Editing an antibody against a Thermus lipoyl-binding domain

Our target was a lipoyl-binding domain-containing protein from Thermus, with this sequence: MALKPILMPQLGLTMEEGTFQGFLKGVGEAFRKGEPLFQVETDKALVAVEAEADGVLKEVLAEVGRTYPVGAVLGRYEEVKG

The starting antibody Fv, numbered sequentially along each chain, was this: VH: QVQLQESGPGLVKPSETLSLTCTVSGFSVGSSSLHWVRQAPGKGLEWLGVIFVDGDALYNTPFTSRLTISVDTSKNQFSLKLSSVTAADTAVYYCARSQGAAFDHWGQGTLVTVSS VL: EIVLTQSPDFQSVTPKEKVTITCRASQSISIDLHWYQQKPDQSPKLLIKHADELASGIPSRFSGSGSGTDFTLTINSLEAEDAATYYCQQLFETPFTFGQGTKLEIK

The two are predicted to dock like this:
């Protein structure tokens, strides 16, 4: 079993950082690819970021309301293989 | 005021089980991911495993059959058991907290010697 | 498994000089590279997180840089108390791994 990182995404061409506004799942909850997984606030909008794979949320490392650079690890998930 | 402190026997006989406890203060064991790391004398740091806030543990590959990490929330402690030890398991053992994806606080470490 | 390779293994340094230590990852780890200082008979102490973010209470002579696979720790005017072993660490994916360490001694 390997954990995969959940990274602060680049949501705009010049975006260097975003404000983490929370996961939409609790630790231990499953999610599907394409499902909204967490929220990031940019200077323009609050964006719901979709999961890139099926998985189970295992760690929440980022703090709600704190700003993180693009590429920072916000949490981790256990990938579920089909 | 976050503190972690390892405790346990400093000498363990070969083939027996190494058992350590990390007592934490300034935070709840259930609020962060908690890790064990060891360092053989004169050597580098080796990650052993993690226990997550949901109580699941994940172990480094060489240790999956011998290592158990558990938590006792009533005592604000988490522990390590490493079975079937050999001289190669002689090391300083550290507990550490993961916050913001880094190990921000470490215990002082405890030396465990595996010897007849 | 992500292997972190530090360079050099050992360096003897004169106070007030600039010191550079590198860490190379066997695959991209984004910015998830952290630096620790360990003095003799002490536990490791966090210096830098996310490649370039100074940890609380760390003097500004320490800095970090890099992303992807190549990372650098810089000490911009070495002080005597900086004699220690320095480790890089990735927490990008399991198993979590450390570099082999770089020992700095004072001439």
């Amino acid at each position: 079993m390997a954990l995969k990182p959940i990274l602060m995404p680049q949501l705009g061409l010049t975006m260097e950082e975003g404000t983490f506004q929370g996961f939409l799942k609790g630790v231990g909850e499953a999610f599907r690819k394409g499902e909204p997984l967490f929220q990031v606030e940019t200077d323009k909008a609050l964006v719901a970021v979709e999961a890139e794979a099926d998985g189970v949320l295992k760690e929440v490392l980022a703090e709600v309301g704190r700003t993180y650079p693009v590429g920072a690890v916000l949490g981790r998930y256990e990938e579920v293989k089909g | 005021q976050v503190q972690l402190q390892e405790s346990g026997p400093g000498l363990v006989k070969p083939s027996e089980t190494l058992s350590l406890t990390c007592t934490v203060s300034g935070f709840s064991v259930g609020s962060s991911s908690l890790h064990w790391v060891r360092q053989a004398p004169g050597k580098g740091l080796e990650w052993l495993g993690v226990i997550f806030v949901d109580g699941d543990a994940l172990y480094n590959t060489p240790f999956t059959s011998r290592l158990t990490i558990s938590v006792d929330t009533s005592k604000n402690q988490f522990s390590l058991k490493l079975s079937s030890v050999t001289a190669a398991d002689t090391a300083v053992y550290y507990c550490a907290r993961s916050q913001g994806a880094a190990f921000d606080h470490w215990g002082q470490g405890t030396l465990v010697t595996v010897s007849s | 498994e992500i292997v972190l390779t530090q360079s050099p293994d050992f360096q003897s340094v004169t106070p007030k000089e600039k010191v550079t230590i590198t860490c190379r990852a066997s695959q991209s780890i984004s910015i998830d590279l952290h630096w620790y200082q360990q003095k003799p008979d002490q536990s490791p102490k966090l210096l830098i997180k996310h490649a370039d973010e100074l940890a609380s209470g760390i003097p500004s002579r320490f800095s970090g840089s890099g992303s992807g696979t190549d990372f650098t720790l810089t000490i911009n005017s070495l002080e005597a108390e900086d004699a220690a072993t320095y480790y890089c660490q990735q927490l990008f994916e399991t198993p979590f791994t450390f570099g082999q360490g770089t020992k700095l001694e004072i001439k």

Every structure and every effect on binding described here came from computational prediction, and none was measured.

The first step combined heavy-chain S33F and F52Y, and predicted affinity was much lower. S33 had made a hydrogen bond to target E59, while F52 had rested against target L3 and E59. The variant could not be placed reliably on the target. Phenylalanine at 33 removed a hydroxyl and added bulk, but either edit could have caused the loss. The starting design remained the current lead.

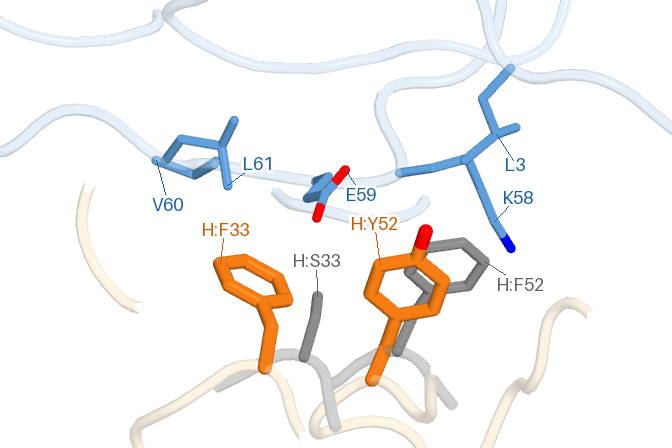
Heavy-chain S33F and F52Y near target L3, K58, E59 and L61, with old side chains in gray, new ones in orange and target residues in blue. Throughout, dashed lines are the polar contacts of just the one model drawn; the text goes by what most predictions agree on, which may be fewer bonds.

Next came heavy-chain S33G with light-chain F96I, a pair predicted to be strongly deleterious. No dependable binding position emerged. Glycine had no side chain to bond with target E59, and isoleucine lacked the ring that had lain against target R76, so both were plausible causes.

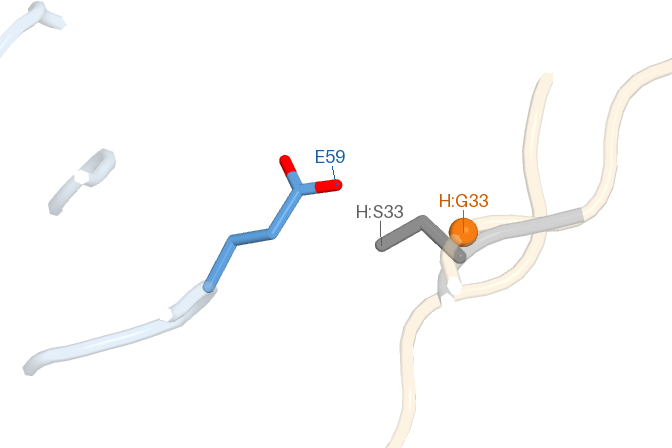
Heavy-chain S33G beside target E59.

Heavy-chain G100F, in CDR-H3, was expected to reduce affinity. The glycine had only grazed target L61, and with phenylalanine the arrangement of the complex became uncertain. Perhaps there was no room for a ring, or the loop needed the flexibility of glycine.

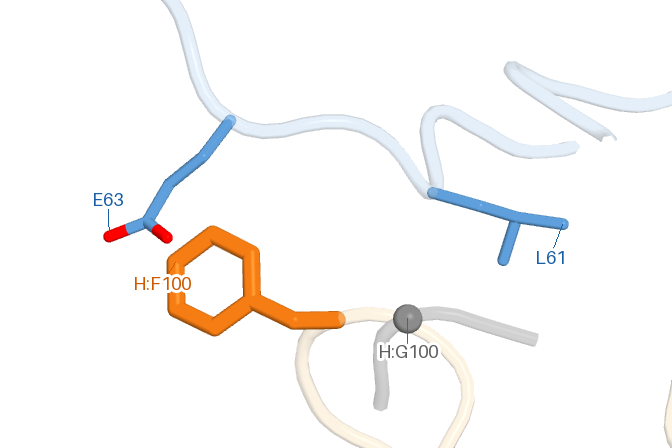
Heavy-chain G100F with target L61 and E63.

When heavy-chain A101H was paired with light-chain S30E, predicted affinity fell steeply. A101 had brushed target L61 and V73, and S30 had hydrogen-bonded to the backbone of target G71. Histidine may have been too large or polar beside those hydrophobic residues, but without a trustworthy structure or separate edits, the cause stayed open.

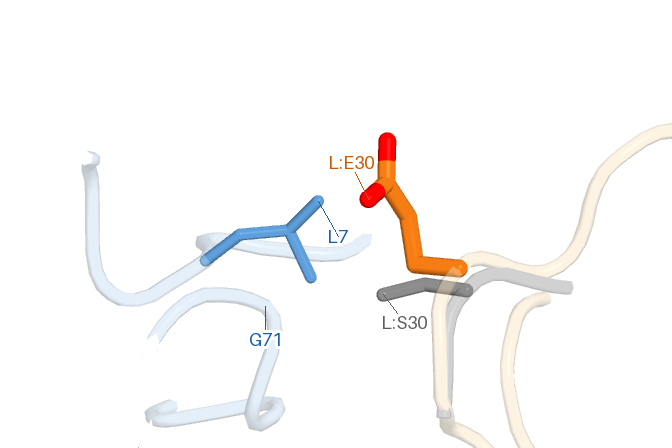
Light-chain S30E near target L7 and G71.

The fifth step was heavy-chain F52L, in CDR-H2, and predicted affinity was much higher. Leucine kept the contacts that phenylalanine had made with target L3 and E59 and also reached target K58, although heavy-chain V53 lost touch with target V27. A smaller, branched side chain probably fitted better against the target's leucine and the carbon stems of its charged residues. This design became the current lead.

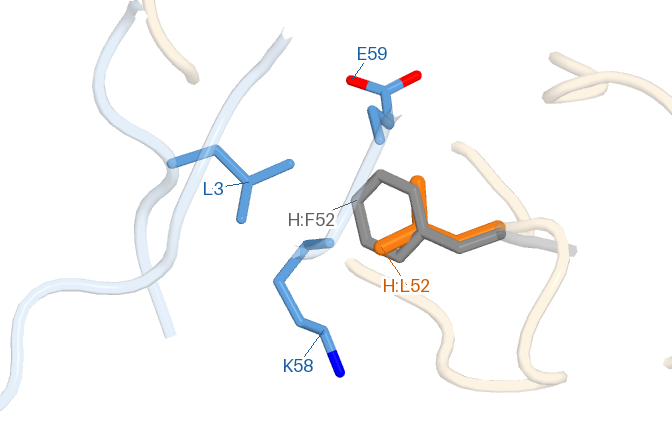
Heavy-chain F52L among target L3, K58 and E59.

On that background, heavy-chain D54E with light-chain E93I was expected to reduce affinity greatly. Like the aspartate before it, E54 touched target V27 and formed a salt bridge with target K58. Isoleucine at 93 still met target K4, but the salt bridge to it was gone. That lost charge pair was the more visible explanation, though the longer acid at 54 may have cost something too.

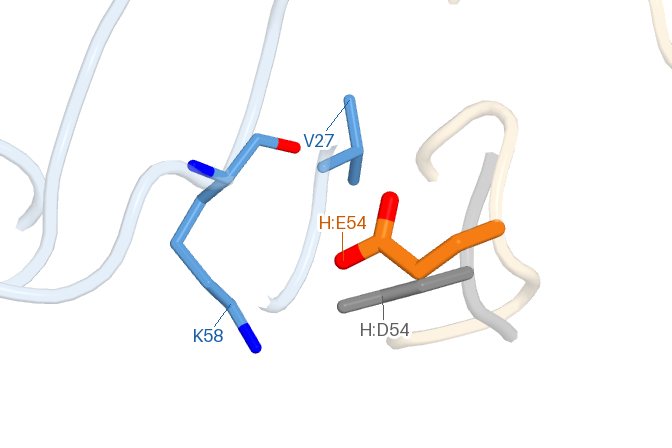
Heavy-chain D54E with target V27 and K58.

Light-chain F92E and T94W, both in CDR-L3, were together predicted to be highly deleterious. F92 had covered target P5 and L7, whereas glutamate lay against target V73 and made a backbone hydrogen bond to target R76. T94 had nestled against target L3 and hydrogen-bonded to its backbone, whereas tryptophan only skimmed target M1 and L3. Light-chain S30 also lost its bond to target G71, and light-chain I31 its contact with target A72, suggesting that the disturbance had spread to CDR-L1.

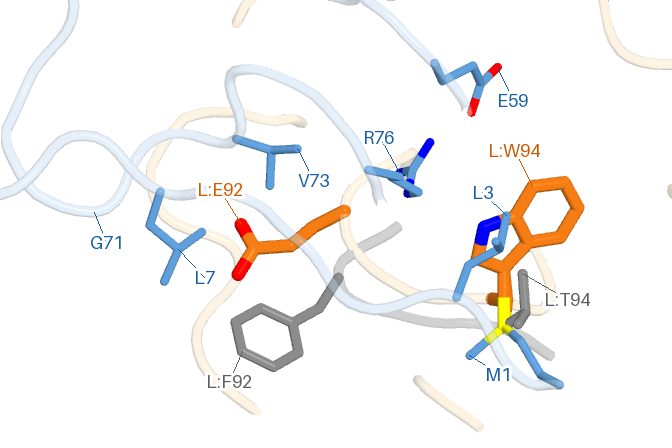
Light-chain F92E and T94W with target M1, L3, L7, G71, V73 and R76.

Light-chain S30Q left predicted affinity about the same. Glutamine gave up the serine's hydrogen bond to the backbone of target G71, but stayed against that residue and reached target L7. The added contact may have offset the missing bond. The edit was not carried forward.

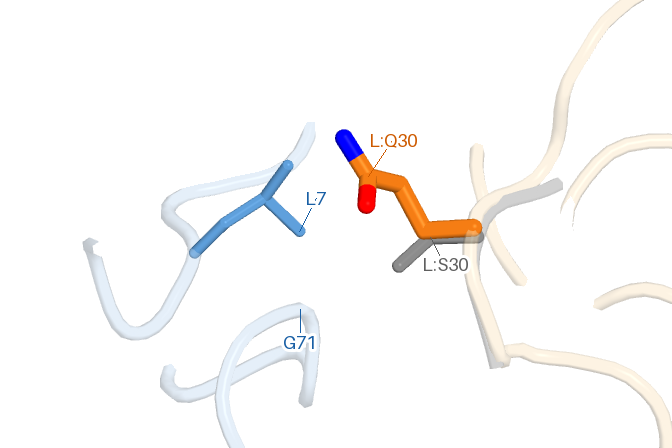
Light-chain S30Q beside target L7 and G71.

With heavy-chain D56P and light-chain F92Y, predicted affinity was far lower, and the complex could not be modelled with confidence. Proline removed an acid that had formed a salt bridge with target K58, and it may have bent CDR-H2. Tyrosine added a polar hydroxyl to a ring that had faced hydrophobic target P5 and L7. The step did not separate these effects.

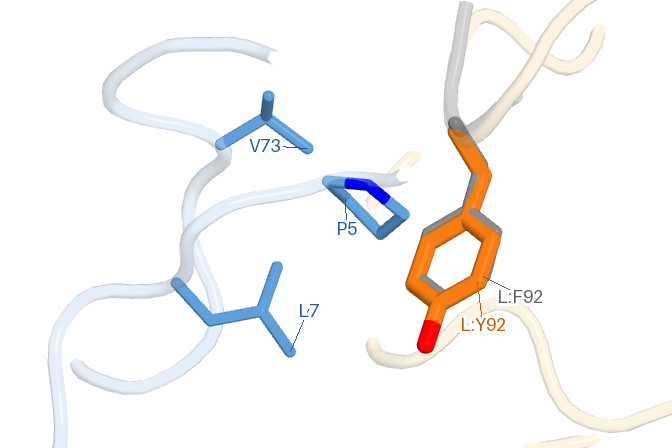
Light-chain F92Y near target P5, L7 and V73.

The tenth step, light-chain H50L in CDR-L2, was predicted to be neutral. Histidine had made only glancing contact with target A72, and leucine found no consistent partner. The position seemed to contribute little with either residue, and the current lead kept its histidine.

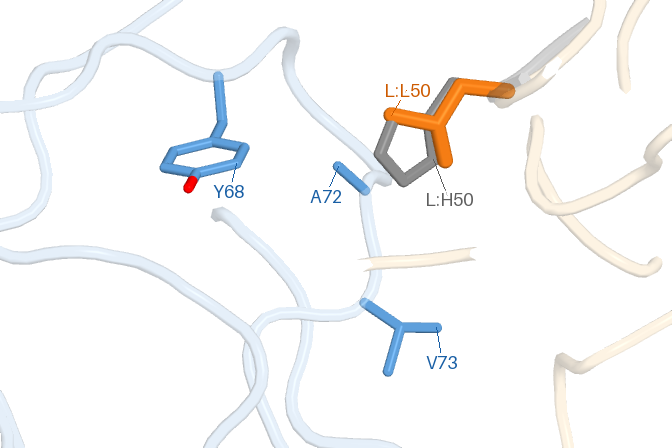
Light-chain H50L with target Y68, A72 and V73.

Then came heavy-chain S98K with light-chain L91I, which sharply lowered predicted affinity. Position 91 kept its backbone hydrogen bond to target R76. In CDR-H3, where S98 had lacked a stable contact, lysine formed a salt bridge with target E59 but brought its positive charge close to target R76. Heavy-chain S33 and L52 both lost their hold on target E59.

Further out, heavy-chain V53 replaced D54 against target V27, heavy-chain D56 approached the like-charged target E78, and light-chain K49 paired with target E63. Repulsion and displaced contacts apparently outweighed the new salt bridges, although the lysine was never tried alone.

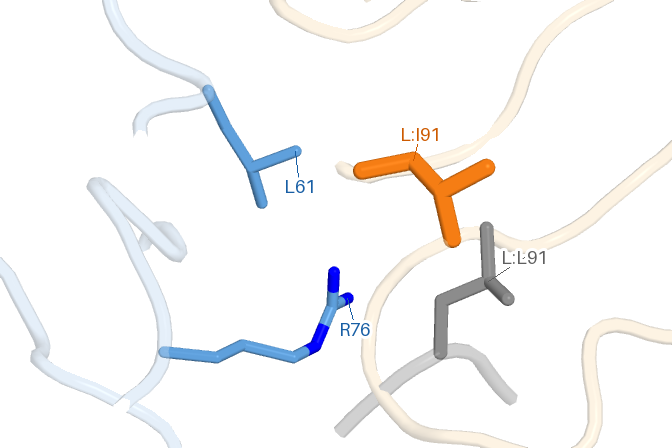
Light-chain L91I near target L61 and R76.

Heavy-chain D54T with light-chain E93I was predicted to be severely deleterious. The original acids had paired with target K58 and K4, respectively, and their neutral replacements yielded no reliable complex. E93I had now appeared in two large losses, but both times position 54 had changed as well.

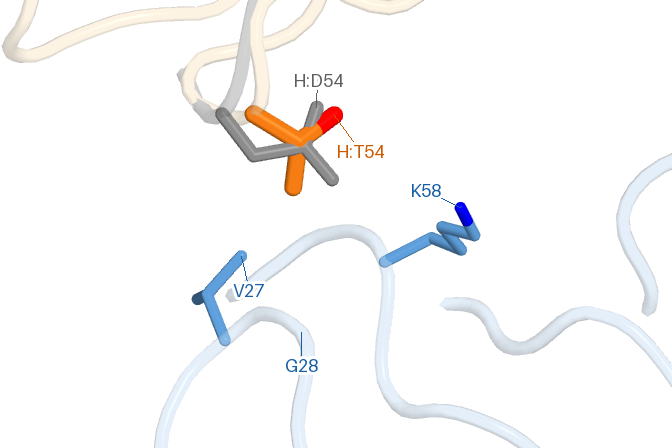
Heavy-chain D54T with target V27, G28 and K58.

Light-chain T94R was expected to reduce affinity by a wide margin. Threonine had sat against target L3 and bonded to its backbone through both its own backbone and its hydroxyl. Where the arginine variant would sit was unclear. Taken with the earlier tryptophan, this suggested that such a close approach needed a compact side chain.

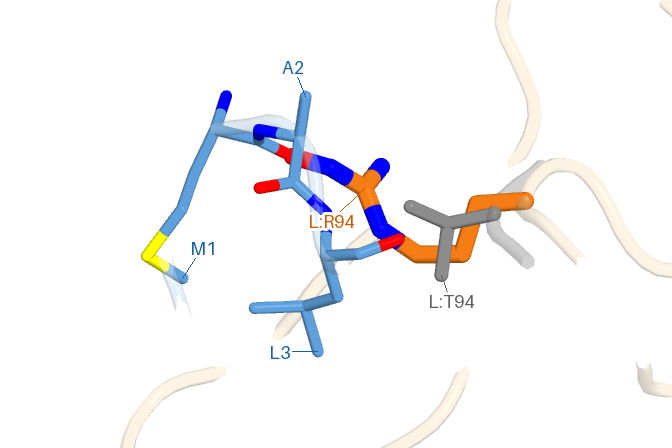
Light-chain T94R beside target M1, A2 and L3.

After light-chain F96T, predicted affinity was lower. Phenylalanine had leaned on target R76, and threonine made no lasting contact. Light-chain L91 picked up contact with that arginine, apparently without making up the difference. An aromatic face can interact favorably with arginine's flat, positive group, which may explain the loss.

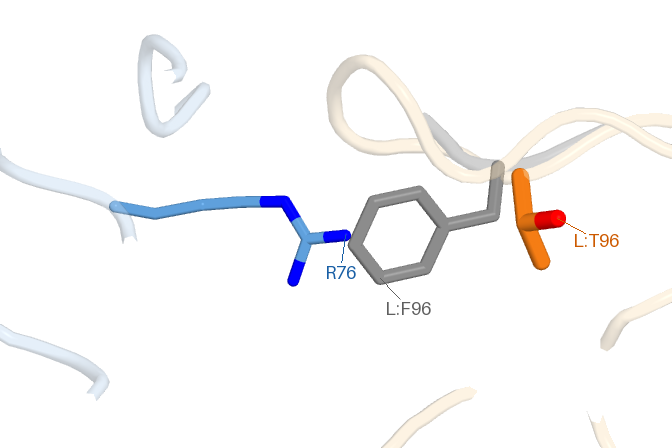
Light-chain F96T with target R76.

The fifteenth step, heavy-chain L58S in CDR-H2, was expected to enhance affinity. Leucine had lain across target M1, A2 and L3. Serine instead hydrogen-bonded to the backbone of target M1, and heavy-chain L52 gained contact with that methionine. A small polar residue may have let the start of the target chain settle more snugly. The current lead now carried heavy-chain F52L and L58S.

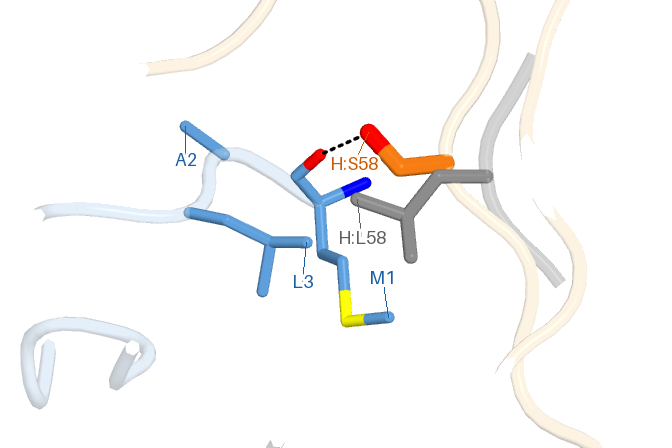
Heavy-chain L58S near target M1, A2 and L3.

Light-chain D32R, in CDR-L1, brought a large drop in predicted affinity. Aspartate had touched target A72 and V73 and hydrogen-bonded to the backbone of the latter. The variant had no well-defined placement, but arginine was plausibly too long, and its side chain could not serve as a hydrogen-bond acceptor.

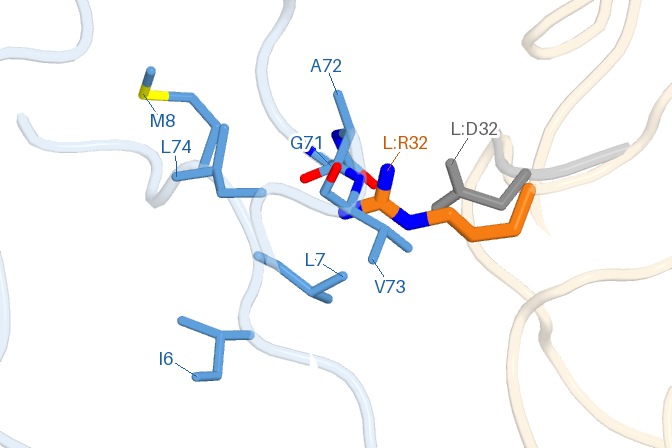
Light-chain D32R laid onto the earlier design's pose, with target L7, G71, A72, V73 and their neighbors.

Heavy-chain S98E with light-chain D32E was predicted to be beneficial. S98 had been just within reach of target E59, and glutamate formed a salt bridge with target R76 despite lying near that acid. E32 preserved the contact and backbone bond with target V73, while letting go of target A72. The new salt bridge was an appealing explanation, especially given the earlier result with lysine, but neither edit was isolated. Both joined the current lead.

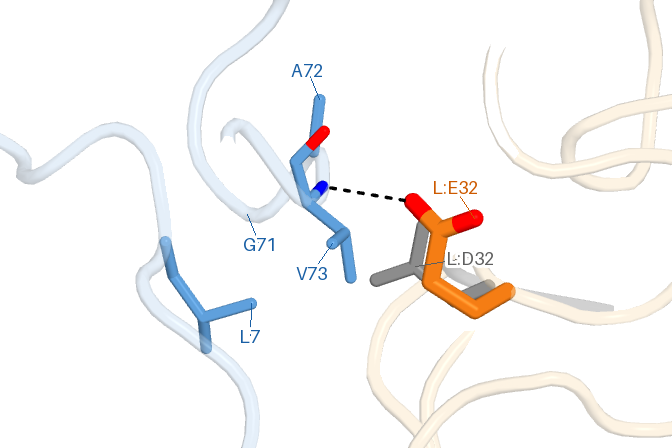
Light-chain D32E with target L7, G71, A72 and V73.

Heavy-chain L52Y gave much lower predicted affinity. Leucine had been tucked among target M1, L3, K58 and E59, and with tyrosine no convincing complex emerged. Since leucine had also outperformed phenylalanine, the likely lesson was that an aromatic ring was too bulky or rigid here. The edit was dropped.

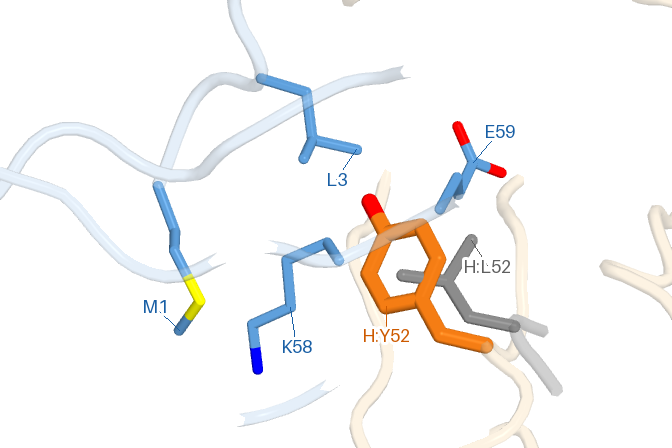
Heavy-chain L52Y among target M1, L3, K58 and E59.

The best design overall carried heavy-chain F52L, L58S and S98E with light-chain D32E. Its interface was modelled with confidence, and its predicted affinity was far higher than at the start.

Its sequence was this: VH: QVQLQESGPGLVKPSETLSLTCTVSGFSVGSSSLHWVRQAPGKGLEWLGVILVDGDASYNTPFTSRLTISVDTSKNQFSLKLSSVTAADTAVYYCAREQGAAFDHWGQGTLVTVSS VL: EIVLTQSPDFQSVTPKEKVTITCRASQSISIELHWYQQKPDQSPKLLIKHADELASGIPSRFSGSGSGTDFTLTINSLEAEDAATYYCQQLFETPFTFGQGTKLEIK

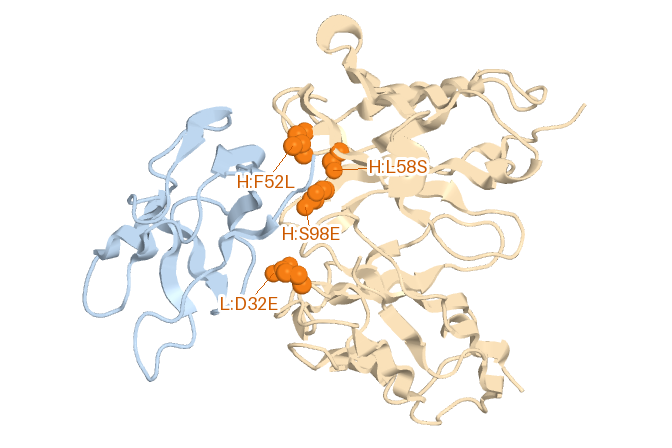
The whole final complex, with the target in pale blue, the antibody in pale orange and the side chains that differ from the start as orange spheres.

So what did this target want from a binder? The predictions favored acids facing its basic residues: heavy-chain D54 and D56 at target K58, light-chain E93 at target K4, and heavy-chain E98 at target R76. That pattern rested on modelled contacts and paired edits, so the worth of each acid remained uncertain. For nonpolar contact, they favored a branched leucine at heavy-chain 52, with phenylalanines at light-chain 92, over target P5 and L7, and light-chain 96, against target R76.

They also favored small hydroxyl-bearing residues where the chains came close: heavy-chain S33 at target E59, heavy-chain S58 at the backbone of target M1, and light-chain T94 at the backbone of target L3. An acid at light-chain 32 suited the backbone of target V73, while light-chain 30 tolerated glutamine and light-chain 50 tolerated leucine.

The clearest things to avoid, on these predictions, were aromatic rings at heavy-chain 52 or 100, arginine at light-chain 32 or 94, and loss of the ring at light-chain 96. The paired edits added a caution against lysine at heavy-chain 98 and against removing the acids that faced the target's lysines.